# Minibinder designs against an IraD/Gp25-like protein

The target is an IraD/Gp25-like domain-containing protein from the TACK group.

Target sequence: MSLKSDLKLKFDEAGADLQVKDGDLQLAHEEENLAQAIVHRLMTDIGELEELGHPDYGSRLYDLLGQPNTEETRGLARTYVLEALSREPRIKEIVSVTVTPNSLDMNRIDIEIIVVPVGKRRPLTVFYSMLLEVV

Starting binder sequence: DSAAVRRLMSLARQLEDVFARLKEDRRRHPHEHNTPEAKALFREASSLFRQILEVLARDFAGPPGGVLDIRGIVRRNRHRFPPELFEALMSVL

The predicted pose of the binder on its target:
């Protein structure tokens, strides 16, 4: 199922009551769009879009490529995620950003991001995983 | 459904190749982080990752529930993937 609400509609067509839920589908689509946008912002190197008029879009996470998976590196990753998300206008509140070493791959960090979107009461959770080094 | 699986296989193999090239770049430049070559390969990897995410979100994600967990999507759909695709996705994501 895509983060776009239309795929759910396709699979539920026979039994779904989507007319009653048009507003709910639109709101779910907005949350999915923000979740994907958060990942996209983190995956974009800051400065990459400067020529398109967006010099501060992205993250500094790419500065950590090749760094060892230490508490210091994970602290920097957390800081860089917070830095990138502070510029996302659809986020009302950053509840937490937690960076942990991956239990199965010593060169991978797992990043849990919990935010409250503008106009929403409930949090949106994004799990993002990043390789620090390819071995 | 079959087209989505084939596209995921192609994308995952391309991402594995980019990671192999990144590994070689690091071997050749052990004291230099973020070489121009590494940055270009990372941007290619990011583009491939975004394409994989789009397919997973469109064709394999469950109902929206306030959580995006990319590796979770792959695990929940393991039965829909050839074993080699599942292993590739868990390796590159």
């Amino acid at each position: 199922m895509s983060l776009k609400s239309d795929l759910k509609l396709k699979f539920d067509e026979a039994g779904a009551d989507l007319q009653v839920k048009d507003g709910d589908l639109q709101l779910a689509h907005e949350e999915e769009n923000l979740a994907q946008a958060i990942v996209h912002r983190l995956m974009t190197d800051i400065g990459e879009l400067e020529e398109l008029g967006h010099p501060d879009y992205g993250s500094r996470l790419y500065d950590l490529l090749g760094q060892p998976n230490t508490e210091e590196t994970r602290g920097l990753a957390r800081t860089y995620v917070l830095e990138a998300l502070s510029r996302e206008p659809r986020i009302k509140e950053i509840v937490s950003v937690t960076v942990t070493p991956n239990s199965l791959d010593m060169n991978r960090i797992d990043i849990e991001i919990i935010v409250v979107p503008v106009g929403k009461r409930r949090p949106l959770t994004v799990f993002y995983s990043m390789l620090l080094e390819v071995v | 459904d079959s087209a989505a699986v084939r596209r995921l296989m192609s994308l995952a193999r391309q991402l594995e190749d980019v990671f192999a090239r990144l590994k070689e770049d690091r071997r050749r430049h052990p004291h230099e982080h973020n070489t121009p070559e590494a940055k270009a390969l990372f941007r290619e990897a990011s583009s491939l990752f975004r394409q994989i995410l789009e397919v997973l979100a469109r064709d394999f994600a469950g109902p929206p529930g306030g959580v995006l967990d990319i590796r979770g999507i792959v695990r929940r759909n393991r039965h829909r993937f050839p074993p080699e695709l599942f292993e590739a996705l868990m390796s590159v994501l």

All structures and binding outcomes here are computed predictions, not measurements.

## Design 1: F60A/A61M

Is F60A/A61M in the binder a gain or a loss for predicted binding? Seemingly a large loss. Neither F60, at the end of helix 2, nor A61, in the following loop, has a steady contact with the target, yet the variant cannot be placed reliably. Lost contacts do not explain this, though the pair may disturb the binder's own shape. The starting design remains the running best.

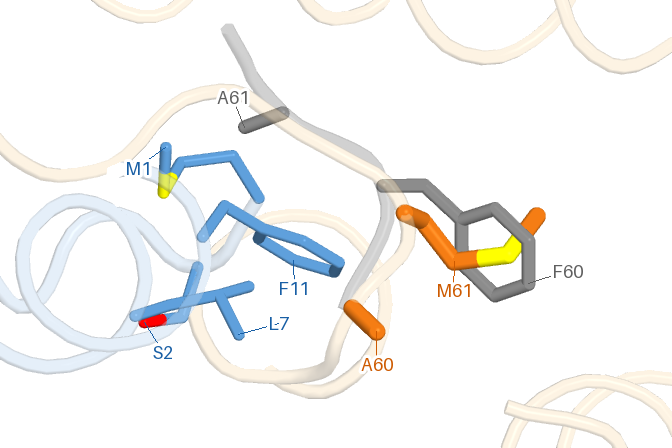
F60A/A61M overlaid on the earlier pose near target M1, S2, L7 and F11, with old side chains gray, new ones orange and target residues blue. Only one of the repeated predictions is pictured each time, with dashes for its possible hydrogen bonds; only those that persist from model to model count as bonds in the text.

## Design 2: V67M

Is V67M predicted to improve on the running best? No, it is a large step backward. V67 sits in the binder's strand and rests against target T125 and F127, whereas with methionine no dependable binding arrangement emerges. Valine branches close to the backbone, which favors strands, so a long, flexible side chain probably suits this position less well.

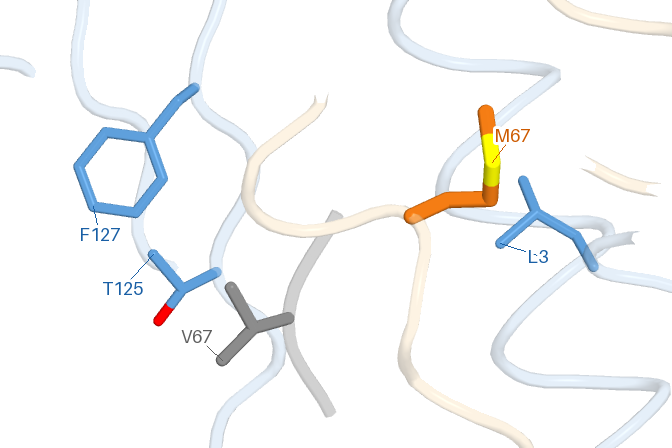
V67M overlaid on the earlier pose, with target L3, T125 and F127.

## Design 3: S91R

Does S91R tighten or loosen the modelled complex? It tightens it, and S91R is carried forward. In binder helix 4, serine and arginine both hydrogen-bond to target R108 through their backbone. That bond needs no particular side chain, so the contacts leave the improvement unexplained.

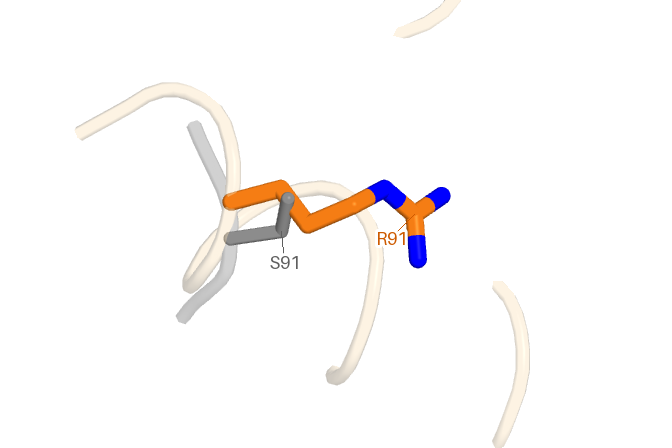
S91R, with no target residue near enough to draw.

## Design 4: L68V

Would you expect a gain or a loss in binding from L68V? The prediction is a large loss. L68, in the binder's strand, lies against target A35 and Q36 while its backbone hydrogen-bonds to the backbone of target T125 and F127. The valine variant finds no convincing placement. The shorter side chain may be unable to reach the target helix while the strands stay paired.

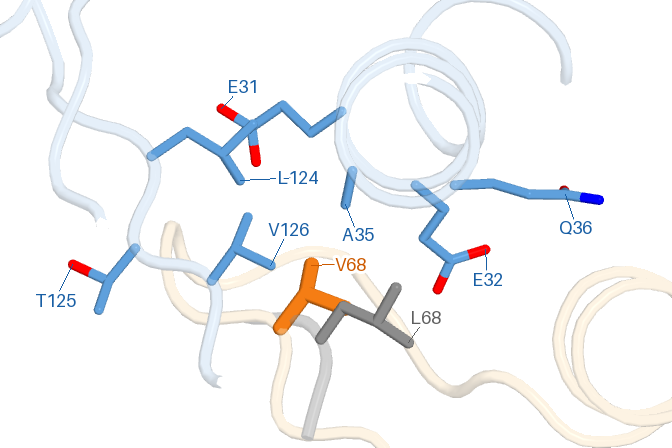
L68V among target residues including A35, Q36, T125 and V126.

## Design 5: A57M

Is A57M expected to outdo the running best? Yes, it is a predicted improvement, and it joins S91R. A57 in binder helix 2 only grazes target E32 and Q36, while methionine settles against both. Its extra reach plausibly fills space along the target helix, outweighing the loss of a hydrogen bond from binder K23 to the backbone of target V135.

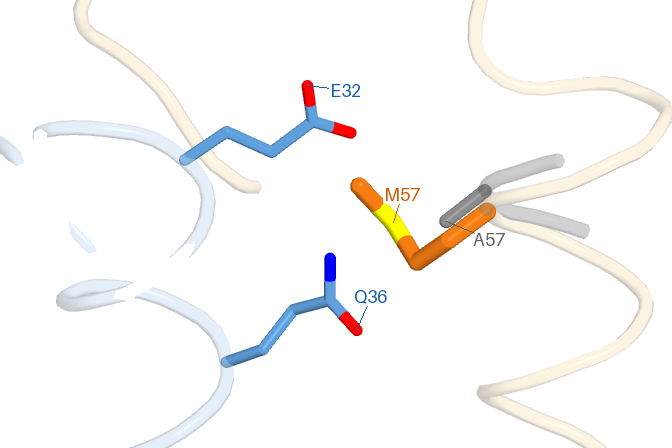
A57M beside target E32 and Q36.

## Design 6: F42K/L53F

In the model, does F42K/L53F tighten or loosen the complex? It tightens it, and both helix 2 substitutions enter the running best. K42 keeps the phenylalanine's contacts with target Y62 and L65 and adds a hydrogen bond to the backbone of that tyrosine, as lysine's greasy stem and polar tip allow. Where L53 meets only target V39, the broader F53 covers target Q36, V39, H40 and M43.

Binder R43 and S46 also gain hydrogen bonds to the backbone of target I46 and D45, respectively, while binder M57 leaves target E32 and binder V67 leaves target T125. Neither substitution can be credited alone.

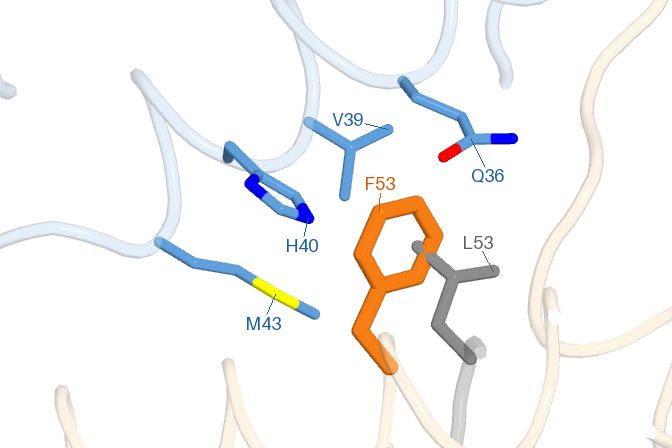
L53F with target Q36, V39, H40 and M43.

## Design 7: R43N

Is R43N a gain or a loss for computed binding? Seemingly neither, so R43 stays. This helix 2 arginine touches target D45 and E48, forms a salt bridge with the former and hydrogen-bonds to the backbone of target I46. Asparagine keeps only the E48 contact. New contacts from binder F19 to target L65 and from binder K23 to target V134 may compensate.

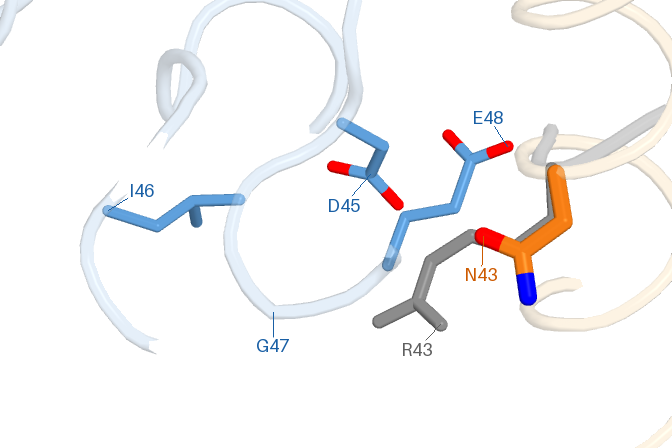
R43N beside target D45, I46, G47 and E48.

## Design 8: F49D

Does the prediction put F49D ahead of the running best? Yes, it is an improvement and is carried forward. In binder helix 2, aspartate keeps the phenylalanine's contacts with target M43 and Y62 and adds a hydrogen bond to the tyrosine. A carboxylate is a good partner for a tyrosine hydroxyl, which may explain why a small polar residue beats a ring here.

Binder F19 and L22 also gain contact with target L65, and binder K23 with target E133. Binder R43 gives up its bond to target I46, and binder L68 its contact with target V39.

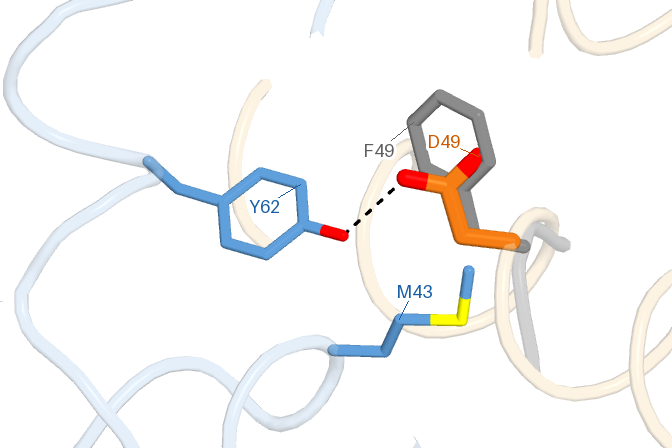
F49D with target M43 and Y62.

## Design 9: K42E

Does K42E make the modelled complex tighter or looser? Much looser. K42 in binder helix 2 lies against target Y62 and L65, but the variant docks differently, with E42 hydrogen-bonded to the backbone of target M1 and salt-bridged to target R108. A negative charge may be unwelcome at the original site, next to target D63. A new salt bridge is little comfort when the whole binder has moved.

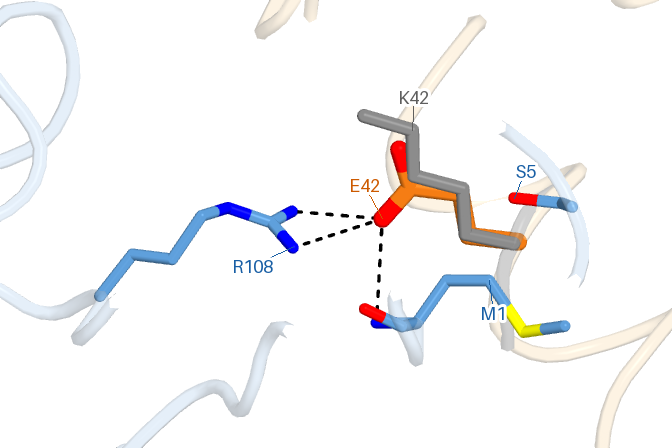
K42E, with the old binder overlaid on the new pose, near target M1, S5 and R108.

## Design 10: S47Q

For predicted binding, is S47Q a gain or a loss? Apparently a wash, and S47 stays. This serine in binder helix 2 has no lasting target contact, while the longer glutamine hydrogen-bonds to target E48. Such a bond may do little more than replace bonds to water.

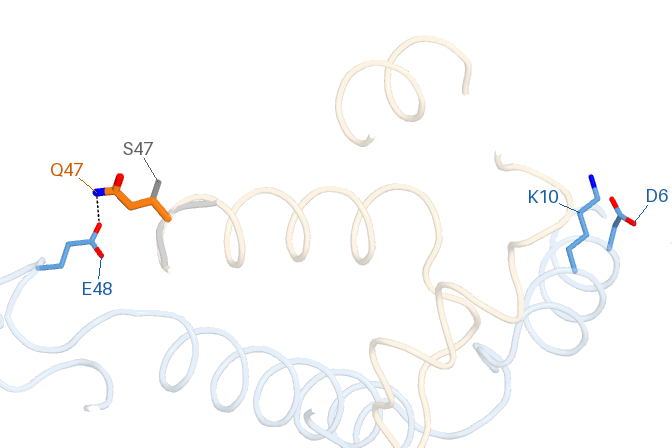
S47Q with target D6, K10 and E48.

## Design 11: S47D/R71Y

Is S47D/R71Y a predicted improvement on the running best? No, it falls far behind. Binder position 47 has no steady target contact before or after. R71 in binder helix 3 lies against target S129 and R108, despite the like charge of the two arginines, whereas Y71 merely brushes target E32.

The binder shifts, separating its F19 from target L65 and L131 and its K23 from target E133. Removing an apparent charge clash does not pay off in this pair, though either substitution could be responsible.

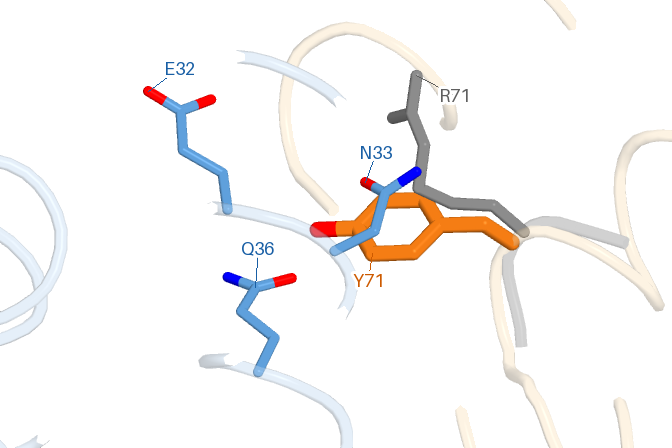
R71Y, with the old binder overlaid on the new pose, near target E32, N33 and Q36.

## Design 12: K42R

Does K42R tighten or loosen the computed complex? Neither appreciably, so K42 stays. Arginine preserves the contacts of this helix 2 position with target Y62 and L65 and hydrogen-bonds to the tyrosine's backbone. Binder H33 gains hydrogen bonds to target D63 and Q67, without a clear benefit. Either long, positive side chain seems to serve.

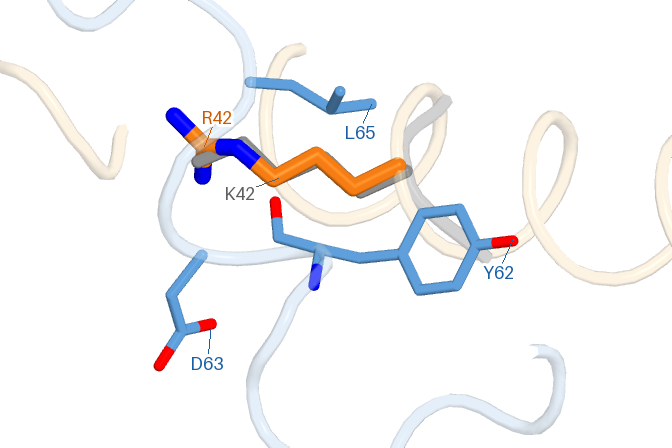
K42R beside target Y62, D63 and L65.

## Design 13: L68V

On the present running best, is L68V a gain or a loss for predicted binding? Seemingly a loss. Valine touches target A35 and V39 in place of A35 and Q36, but lacks leucine's backbone hydrogen bonds to target T125 and F127. Binder G66 also loses its bond to target T125, and binder R91 its bond to target R108.

New contacts from binder K42, R43 and I70 do not make up the difference. Together with design 4, this suggests that leucine's side chain helps hold the strand where its backbone can pair.

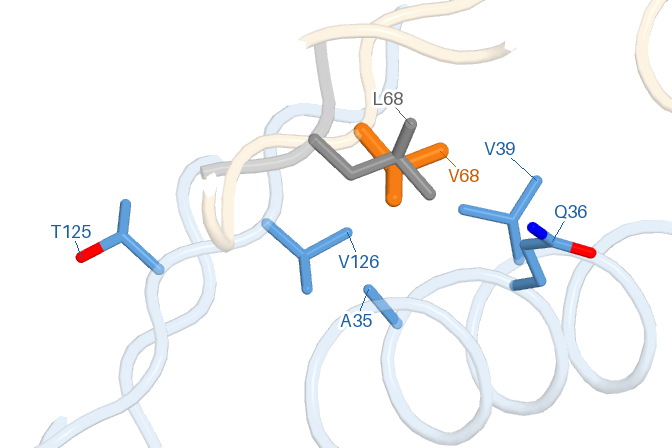
L68V with target A35, Q36, V39, T125 and V126.

## Design 14: F53S/D69E

Is F53S/D69E expected to bind better than the running best? No, the prediction is a major step backward. F53 in binder helix 2 spans target Q36, V39, H40 and M43, of which serine reaches only M43. In the binder's strand, E69 rests on target F127 just as D69 does.

Helix 1 contacts also rearrange, and binder R26 loses its salt bridge with target E133. The missing ring is the likelier cause, but neither substitution is tested alone.

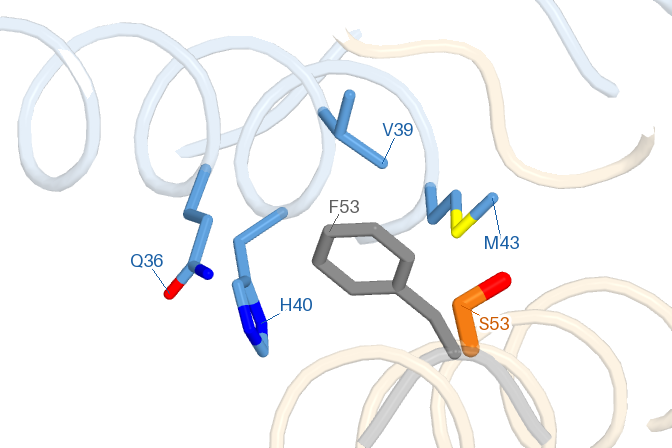
F53S with target Q36, V39, H40 and M43.

## Design 15: V67T

In the model, is the complex tighter or looser with V67T? It is essentially unchanged, and V67 stays. Valine in the binder's strand now touches target F127, while threonine touches both T125 and F127, and binder P64 picks up target H29. Threonine shares valine's size and branching, which methionine in design 2 lacks, so shape appears to matter more here than greasiness.

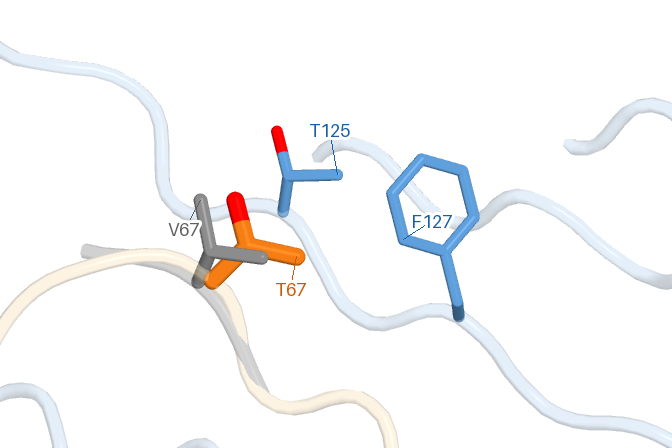
V67T beside target T125 and F127.

## Design 16: K39A

Does K39A bring a gain or a loss in predicted binding? Seemingly neither, and the running best stands. Neither lysine nor alanine at this position in binder helix 2 engages the target steadily. Both sit comfortably in helices, so there is probably little to disturb.

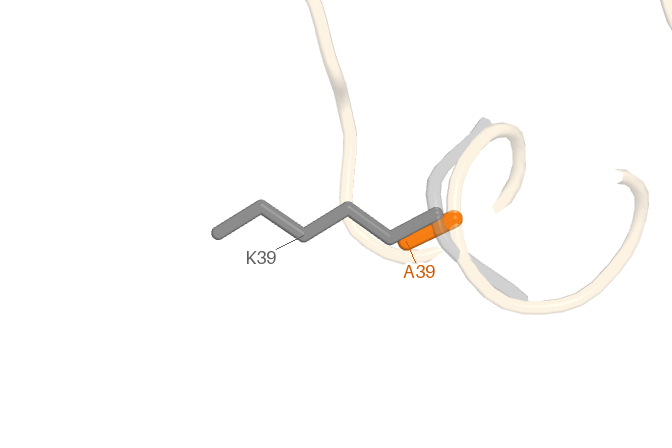
K39A, with no target residue within drawing range.

## Design 17: K23H

Is K23H predicted to surpass the running best? No, the two are roughly equal, and K23 stays. From binder helix 1, lysine leans on target E133 and hydrogen-bonds to the backbone of target V134. Histidine instead hydrogen-bonds to E133, apparently an even trade along the target's tail.

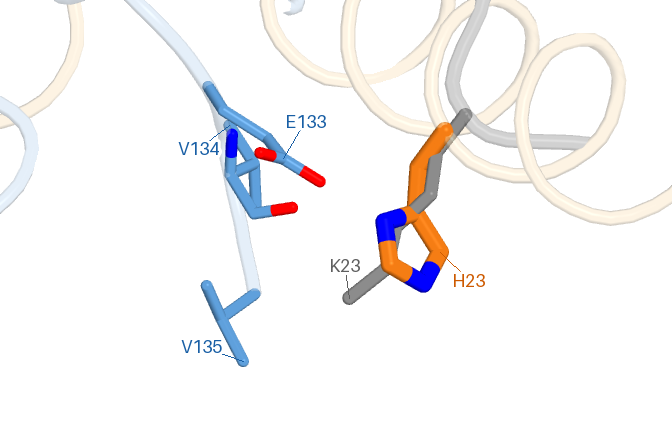
K23H with target E133, V134 and V135.

## Design 18: S47R/E54Y

Does S47R/E54Y tighten or loosen the modelled complex? It loosens it, and neither helix 2 substitution is kept. Binder position 47 has no steady target partner as serine or arginine. Binder E54 lightly touches target K10 and H40, while tyrosine holds no lasting contact.

Binder K23 trades target E133 and V134 for V135, and binder R26 and L68 gain contacts. Losing an acid and adding a base near target K10 may be unfavorable, but the contacts do not settle the cause.

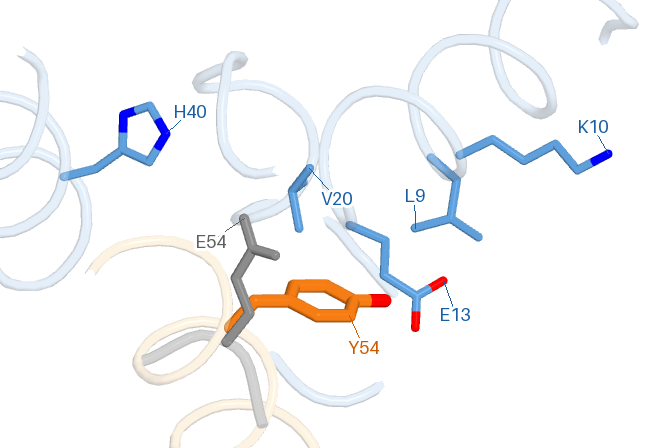
E54Y with target L9, K10, E13, V20 and H40.

## The overall best design

The best is design 8, which carries F42K/F49D/L53F/A57M/S91R. It is predicted to bind far better than the start, and its interface is modelled with confidence.

Final binder sequence: DSAAVRRLMSLARQLEDVFARLKEDRRRHPHEHNTPEAKALKREASSLDRQIFEVLMRDFAGPPGGVLDIRGIVRRNRHRFPPELFEALMRVL

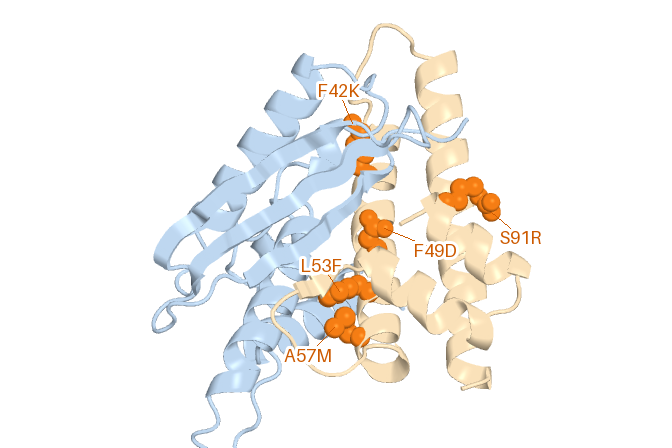
The whole final complex, with the target pale blue, the binder pale orange and side chains that differ from the start as orange spheres.

## What this target wants from a binder

The predictions favor a binder strand whose G66 and L68 pair with the target backbone at T125 and F127. Binder position 68 does better with leucine, which also reaches target A35 and Q36, than with valine. Position 67 suits a compact, branched valine or threonine.

Along binder helix 2, they favor a broad ring at 53 over target Q36, V39, H40 and M43, although that evidence comes from paired substitutions. They also favor methionine at 57 reaching target Q36, aspartate at 49 hydrogen-bonding to target Y62, and lysine or arginine at 42 against target Y62 and L65. In helix 4, arginine is preferred to serine at 91, for reasons the contacts do not show.

Binder positions 23, 39, 43 and 47 each tolerate the single substitution tried there, and an extra hydrogen bond does not guarantee better predicted binding. The predictions argue against glutamate at binder position 42, methionine at 67 and valine at 68, and against the pairs F60A/A61M, S47D/R71Y, F53S/D69E and S47R/E54Y.